The target is a TIGR01244 family phosphatase from Cellvibrionales.

Target sequence: MIYLFVREQELAMTTNPIMHLTEKVSVMGQVSPEQIAALKAEGFTTVMCNRPDHEDPGQPTMDELAGACEEYGLRFVRYPLTMMNFPGDDVAGMAEEFEPETGKVLAYCRTGTRSANLWILTLAGDARLTAFAAAERYGINTMSARQLG

Starting binder sequence: MTIEEMKKQIESMDGQDQEVRKILSAKSKEEYEKRKDEFLEEFKKRYPDYLEAMKEFVIEKYEEAEKAKQ

Predicted complex (target, then binder):
């Protein structure tokens, strides 16, 4: 049973892997409330949602994720993005959220792509160039950040 | 970058399927054209280099949907 449990966890991560862009910033696709405990255990202290509610059937709501984050003592940041509102109205505020006082931040949307592109836009100069390379190593489509940056 | 390379990037762009679906849900060709034009005007503000590729992408999806009704 323990062996099968470990394999189930490994399979779940291979279907929606955490993409570690820096030591402190990671992105991924849709997070479930059940994953919050594991994220806390890995040292994440902030979860940022970049996905509006009701994009797909069965999608956990931001309120459900916020509840799970509150239960485990993680900060939950709501910054939903669509293709048509990207990068939103408060990129400067999100730049601060990507630099939590302690621990690390996980940002998610449907696939992690919106979250990664937002993060790139919070940076400037050489840091932004390094951020493009980090995202592109995961095969992330960086079109949005390149057009708006 | 070629138009075809840009379309490949558009196909993998998060959220484009939702926007295209809204356009294609139009009840008439007149409504489709209006939704397409409004979408492309907003798209151009953010992604001007990809405008022609997105126009072709939307038109191709519309034509595919119309052929599937036949």
């Amino acid at each position: 049973m323990i062996y099968l449990f470990v394999r189930e966890q490994e399979l779940a991560m291979t279907t929606n892997p955490i993409m570690h862009l820096t030591e402190k910033v990671s992105v991924m696709g849709q997070v479930s409330p059940e994953q919050i405990a594991a994220l806390k255990a890995e040292g994440f202290t902030t979860v940022m949602c970049n996905r509006p509610d009701h994009e797909d059937p069965g999608q956990p709501t931001m309120d459900e994720l916020a509840g799970a984050c509150e239960e485990y003592g993680l900060r939950f940041v709501r910054y939903p993005l669509t293709m048509m509102n990207f990068p939103g109205d408060d990129v400067a505020g999100m730049a601060e959220e990507f630099e939590p006082e302690t621990g690390k931040v996980l940002a998610y949307c449907r696939t992690g792509t919106r979250s990664a592109n937002l993060w790139i836009l919070t940076l400037a100069g050489d840091a932004r160039l390094t951020a493009f390379a980090a995202a592109e190593r995961y095969g992330i489509n960086t079109m949005s950040a390149r057009q708006l940056g | 970058m070629t138009i075809e390379e840009m379309k490949k990037q558009i196909e993998s762009m998060d959220g484009q399927d939702q926007e295209v679906r809204k356009i294609l849900s139009a009840k008439s060709k007149e409504e489709y054209e209006k939704r397409k034009d409004e979408f492309l005007e907003e798209f151009k503000k953010r992604y001007p280099d990809y405008l022609e590729a997105m126009k072709e992408f939307v038109i191709e999806k519309y034509e595919e949907a119309e052929k599937a009704k036949q």

None of these binders has been made or assayed, so every structure and binding effect is a prediction.

The first candidate carries the binder edits Asp17→Pro and Tyr47→His, which are expected to reduce affinity sharply. Asp17 forms a salt bridge with the target's Arg110, whereas proline has no charge and tends to disrupt helices. His47 still lies against the target's Met143, Ser144 and Gln147, but trades tyrosine's hydrogen bond to the Met83 backbone for one to Ser144. Binder Gln18 also lets go of the target's Glu55. Either edit could be responsible, and the starting design remains the parent.

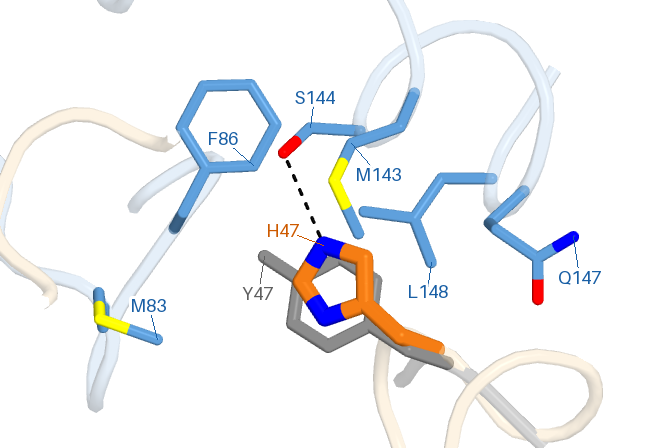
Tyr47→His near the target's Met83, Met143, Ser144 and Gln147, with the old side chain in gray, the new one in orange and target residues in blue. In every panel, a dashed line is a polar contact in that particular model; the discussion ignores those that don't recur across predictions.

With Ile10→Val, Asp14→Met and Arg46→Glu, computed binding goes down steeply, and no reliable complex emerges. In the parent, Asp14 pairs with the target's Arg110 and Arg114, Arg46 hydrogen-bonds to the backbone of its Met84 and Phe86, and Ile10 only grazes its Met143. Methionine cannot form salt bridges, and glutamate cannot donate hydrogen bonds as arginine does, so two polar anchors are probably lost together. The edits are discarded.

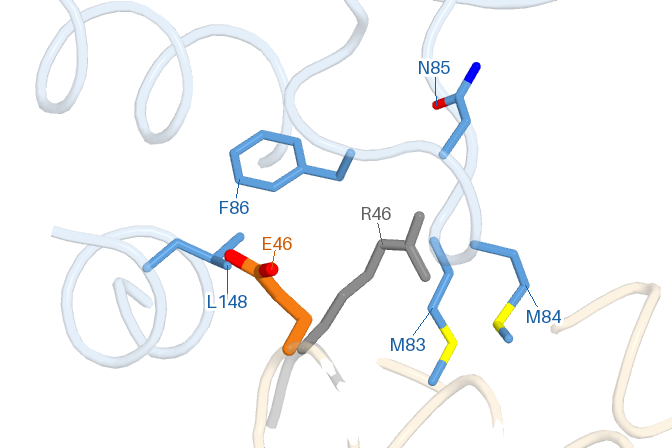
Arg46→Glu laid onto the parent's pose, beside the target's Met84, Asn85 and Phe86.

Pairing Arg46→Asp with Tyr47→Phe is expected to reduce affinity greatly, so the parent stands. The short Asp46 gives up arginine's backbone hydrogen bonds and rests against the target's Leu148. Phe47 keeps the ring's contacts but lacks the hydroxyl to bond with the backbone of the target's Met83, and binder Asp49 loses the target's Gln147. Both edits loosen the hold on the same target loop, a plausible reason for the decline.

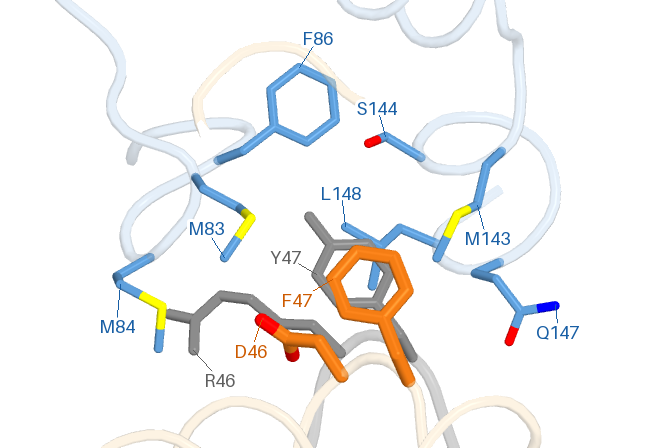
Tyr47→Phe and Arg46→Asp among the target's Met83, Met84, Phe86, Met143 and Leu148.

Computed binding goes far down for Glu19→Lys, Phe43→Lys and Tyr50→Leu, which yield no trustworthy pose and are dropped. The parent's Glu19 touches the target's Met83 and Met84, its Phe43 touches Met83 and Met143, and its Tyr50 touches Met143 and Gln147. Replacing aromatic rings with a charge and a smaller side chain probably suits this methionine-rich surface poorly, though the edits cannot be separated.

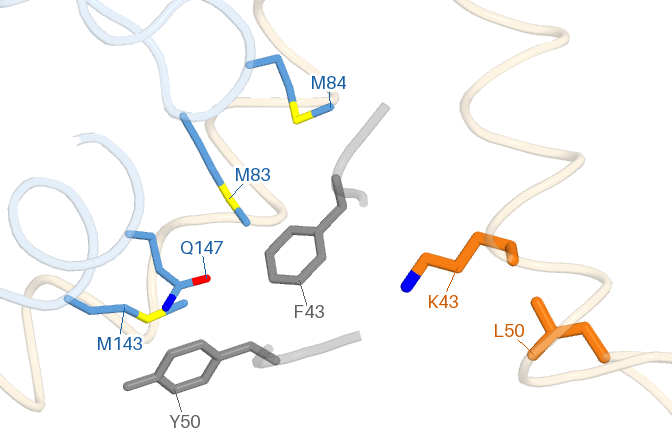
Tyr50→Leu and Phe43→Lys laid onto the parent's pose, near the target's Met83, Met84, Met143 and Gln147.

The combination of Glu19→Asp, Pro48→Glu and Met54→Val is expected to reduce affinity markedly and is not kept. Its placement on the target is uncertain. Aspartate may be too short to reach the target methionines that Glu19 touches, but binder Pro48 and Met54 merely brush the target's Gln147 and Met83, respectively. These contacts hardly explain so large a loss.

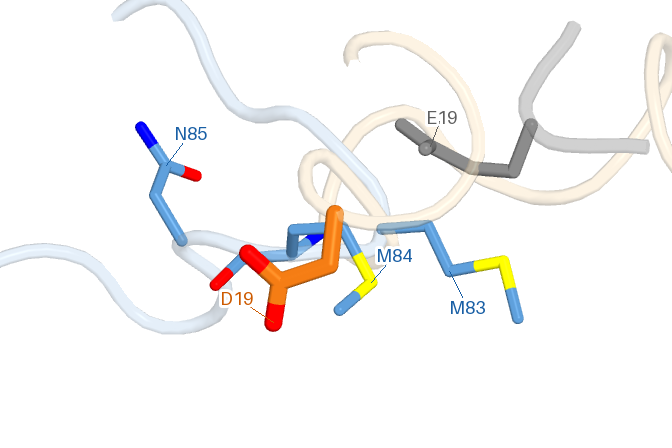
Glu19→Asp laid onto the parent's pose, beside the target's Met83, Met84 and Asn85.

With Glu11→Asp, Gln16→Phe and Gln18→Tyr, computed binding goes up, and this candidate becomes the parent. Binder position 11 stays clear of the target. Phe16 takes over glutamine's contact with the target's Met83, offering a nonpolar ring to a nonpolar side chain. Tyr18 remains against the target's Glu55, though without glutamine's backbone hydrogen bond. Elsewhere, binder Asp14 gains a hydrogen bond to the target's Thr111 and binder Arg21 forms a salt bridge with its Asp56, while binder Phe43 leaves Met83. The gain cannot be assigned to any one edit.

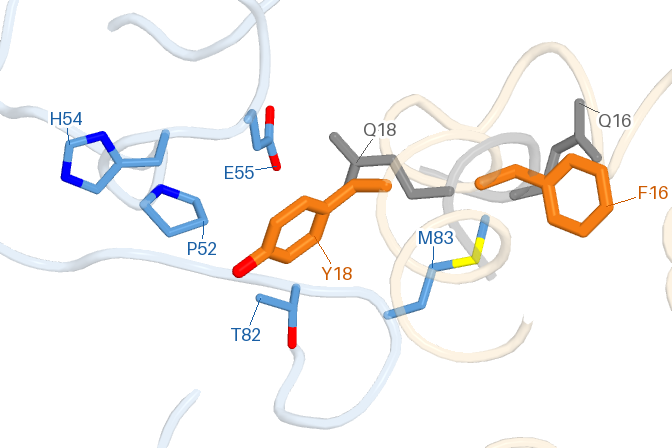
Gln18→Tyr and Gln16→Phe near the target's His54, Glu55, Thr82 and Met83.

Tyr50→Trp alone is expected to reduce affinity substantially and is rejected. Tyrosine lies against the target's Met143 and Gln147, while tryptophan keeps the Met143 contact and meets Gln147 through a hydrogen bond instead. The larger ring may fit less well, and the new bond evidently does not compensate.

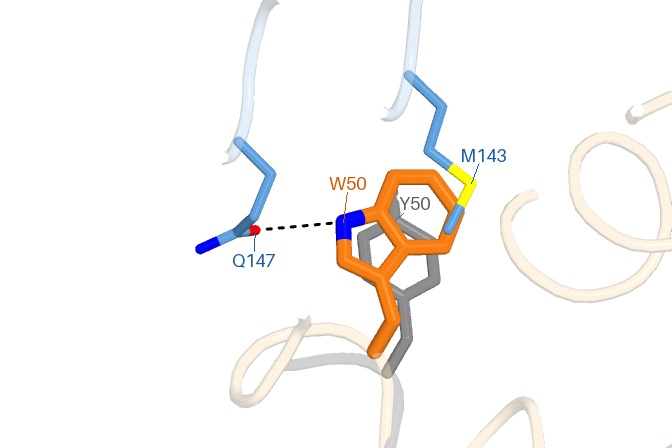
Tyr50→Trp beside the target's Met143 and Gln147.

Under Tyr18→Phe, Phe39→Glu and Glu42→Phe, computed binding goes down heavily, leaving the parent unchanged. Phe18 does not maintain tyrosine's contact with the target's Glu55, and the salt bridge from binder Arg21 to the target's Asp56 disappears. Glu39 scarcely reaches the target's Met84, which Phe39 covered, although Phe42 touches it as Glu42 did. Losing a hydroxyl beside a polar patch and putting a charge beside a methionine could both contribute.

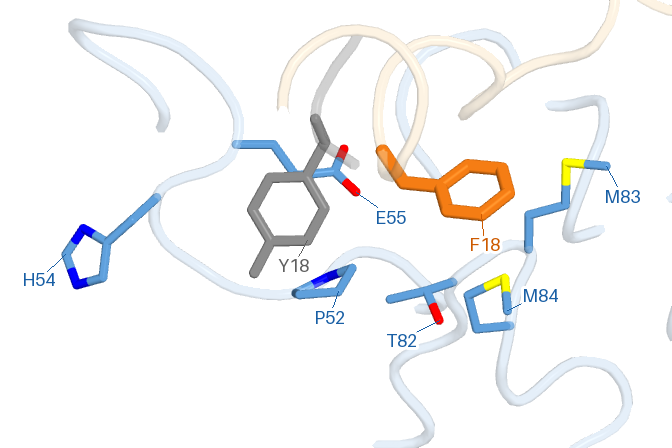
Tyr18→Phe near the target's Pro52, His54 and Glu55.

Asp14→Asn, Asp49→Ala and Met54→Lys together are expected to reduce affinity severely and are set aside. No dependable bound structure is obtained. In this parent, Asp49 makes only glancing contact and Met54 none that lasts, whereas Asp14 bridges the target's Arg110 and Arg114 and hydrogen-bonds to its Thr111. Asparagine keeps the shape but loses the charge, making it the leading suspect, though an edit such as Lys54 could also disturb the binder's fold.

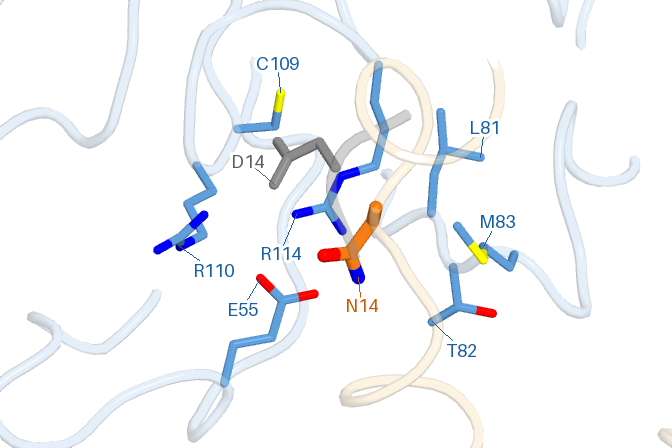
Asp14→Asn laid onto the parent's pose, near the target's Cys109, Arg110 and Arg114.

For Glu38→Trp with Tyr50→Arg, computed binding goes down by a wide margin, and neither edit is retained. Binder position 38 only skims the target's Met84 with either side chain. Arg50 keeps the target's Met143 but loses its Gln147, and binder Asp14 loses its salt bridge to the target's Arg110. A flexible, charged chain seems a poor substitute for the tyrosine ring, despite some added contacts elsewhere.

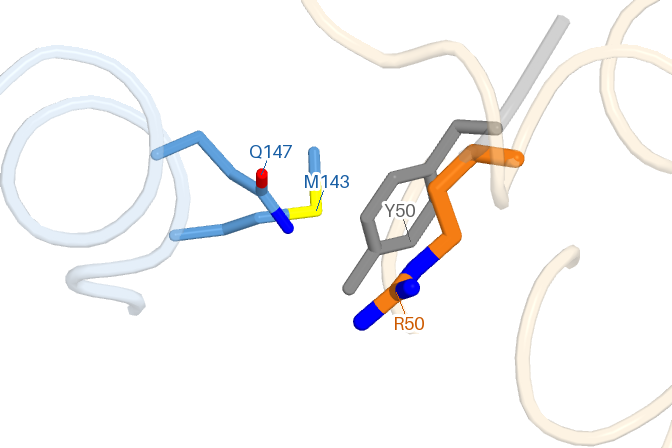
Tyr50→Arg beside the target's Met143 and Gln147.

Tyr50→Phe by itself is expected to reduce affinity greatly, and the parent keeps its tyrosine. Only a hydroxyl is removed, yet the ring no longer holds against the target's Met143 or Gln147. Tyr50 shows no hydrogen bond to the target, so the hydroxyl may act indirectly, perhaps by positioning the ring.

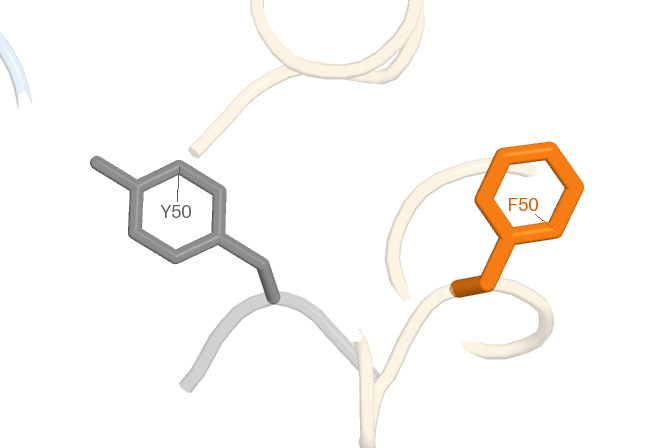
Tyr50→Phe with the old binder laid onto the new pose, where no target residue is close enough to draw.

Computed binding goes down sharply with Phe16→Leu and Tyr50→Thr, which are also abandoned. Leu16 preserves the contact with the target's Met83. Thr50 hydrogen-bonds to the target's Gln147 but no longer covers its Met143, and binder Asp14 again loses its salt bridge to the target's Arg110. As with tryptophan, a bond to Gln147 appears not to replace the tyrosine's fit, although Leu16 may share the blame.

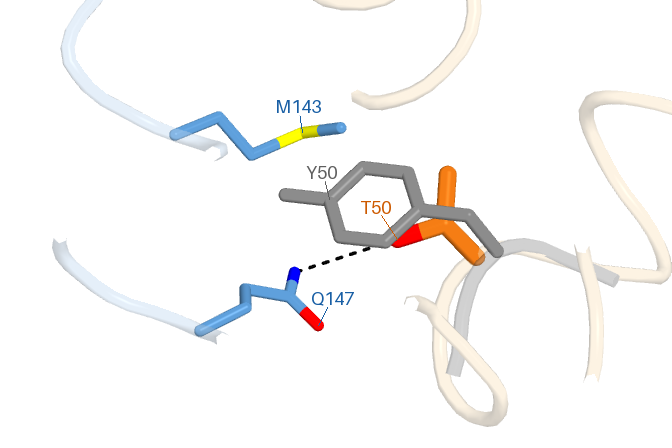
Tyr50→Thr beside the target's Met143 and Gln147.

A candidate with Asp14→Ser, Phe39→Leu and Tyr50→Phe is expected to reduce affinity drastically and goes no further. Its pose is unreliable. Serine cannot form salt bridges with the target's arginines, and leucine offers less surface to its Met84. Since Phe50 is very costly alone, however, the result says little about the other two edits.

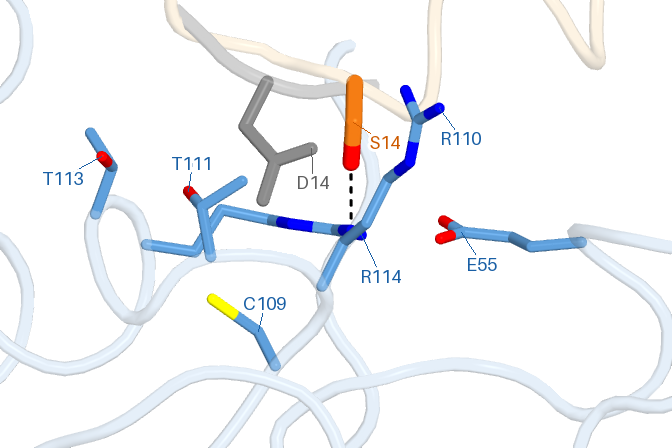
Asp14→Ser near the target's Arg110, Thr111, Thr113 and Arg114.

Phe16→Ser is expected to enhance affinity, and this candidate becomes the parent. Serine has only a faint contact with the target's Met83, where the ring lay, so the benefit probably arises elsewhere. Binder Tyr18 now hydrogen-bonds to the target's Arg51 and Asp56, while binder Arg21 gives up its salt bridge to Asp56. Binder Asp14 also shifts its packing from the target's Thr111 to Arg114. The small side chain may let this helix settle with the Tyr18 hydroxyl better placed.

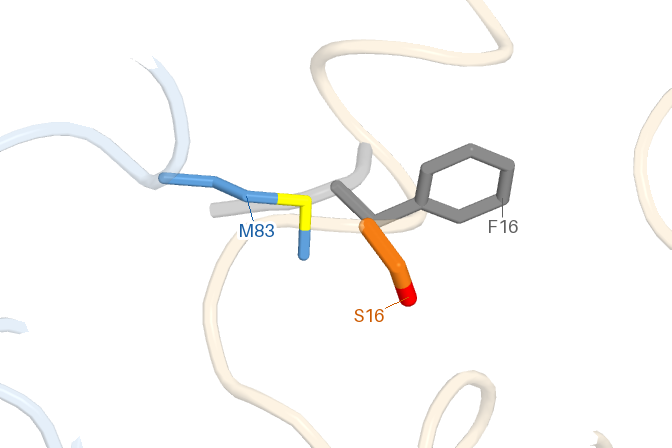
Phe16→Ser beside the target's Met83.

When Tyr50→Phe is made in this new parent, computed binding again goes far down, and the edit is rejected. This time the ring stays against the target's Met143 and Gln147, and binder Gln9 gains a hydrogen bond to its Asn141. However, binder Tyr47 loses the target's Met83, including the backbone hydrogen bond, and binder Arg46 loses contact with its Asn85. The hydroxyl may thus help to seat this whole part of the binder.

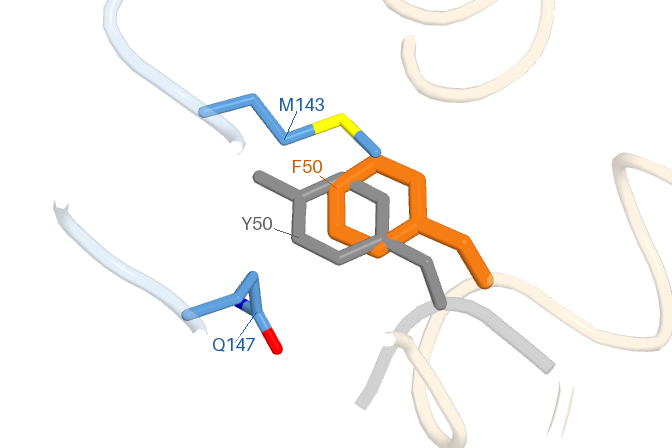
Tyr50→Phe beside the target's Met143 and Gln147.

With Ser16→Phe and Phe57→Tyr, computed binding goes up, and both edits pass into the parent. Where serine hardly reached the target's Met83, the restored ring lies against both Met83 and Met143. Binder Asp14 moves back against the target's Thr111 and hydrogen-bonds to its backbone. Binder position 57 makes no lasting target contact with either residue. Yet Tyr57 is all that distinguishes this sequence from the earlier Phe16 parent, so it presumably helps indirectly, perhaps through the packing of the binder's helices.

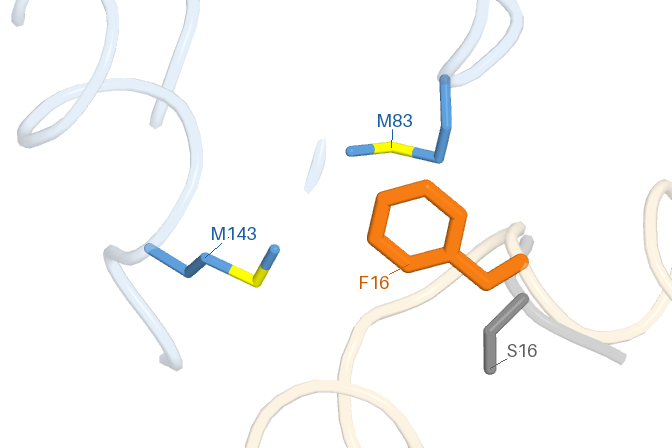
Ser16→Phe beside the target's Met83 and Met143.

Phe16→Val is expected to reduce affinity steeply and is not adopted. Valine keeps the target's Met83 but misses its Met143. Binder Ile10 also loses Met143, and binder Met13 loses the target's Thr113 and Asn141, although the Arg21 salt bridge returns. Size alone is an incomplete explanation, since serine was favored in an earlier parent. In this setting, the ring may organize the neighboring contacts in a way that valine cannot.

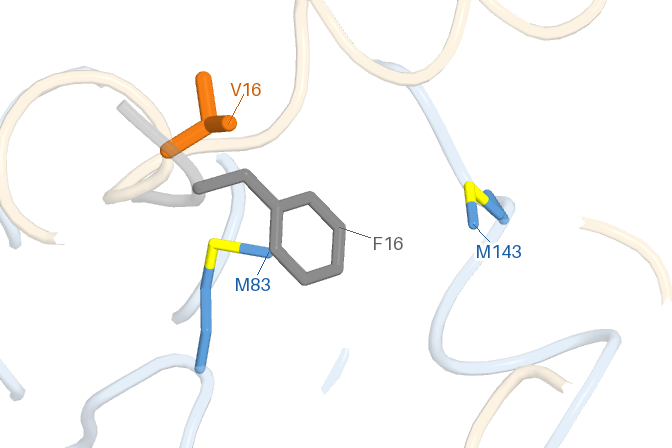
Phe16→Val beside the target's Met83 and Met143.

The best design overall carries Glu11→Asp, Gln16→Phe, Gln18→Tyr and Phe57→Tyr. Its computed binding is far stronger than that of the starting design, and its interface is predicted with confidence.

Final binder sequence: MTIEEMKKQIDSMDGFDYEVRKILSAKSKEEYEKRKDEFLEEFKKRYPDYLEAMKEYVIEKYEEAEKAKQ

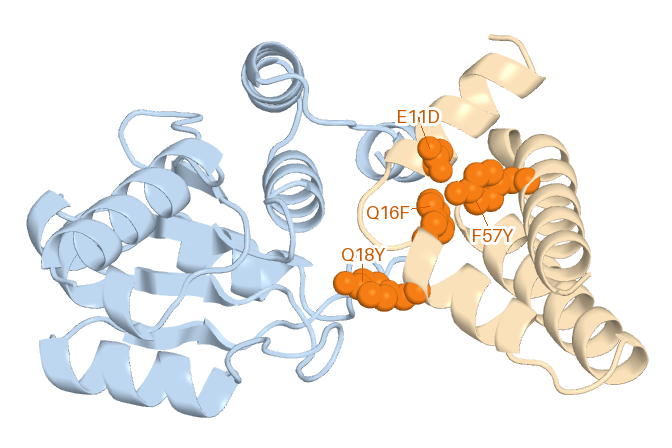
The whole final complex, with the target in pale blue, the binder in pale orange and the side chains that differ from the start as orange spheres.

The predictions favor a binder that covers the target's methionines and secures the polar groups around them. Binder Ile10, Met13, Phe16 and Phe39 supply nonpolar surface for the target's Met83, Met84 and Met143. The preference at position 16 depends on context, with phenylalanine favored alongside Tyr57. Acidic side chains at binder positions 14 and 17 suit the target's Arg110, with Asp14 also engaging Arg114 and Thr111, while Tyr18 hydrogen-bonds to the target's Arg51, Asp56 and Arg110. Binder Arg46 and Tyr47 provide hydrogen bond donors for the target backbone at Met83, Met84 and Phe86, and binder Asp49 bonds to its Gln147.

The clearest predicted preference is for tyrosine at binder position 50, against the target's Met143 and Gln147, where even phenylalanine or tryptophan is costly. Valine at 16 is likewise disfavored. On the weaker evidence of combined edits, the predictions also advise against removing the charge at 14 or 17, making 46 acidic, replacing the tyrosines at 18 or 47, and putting charges in place of the rings at 39 or 43.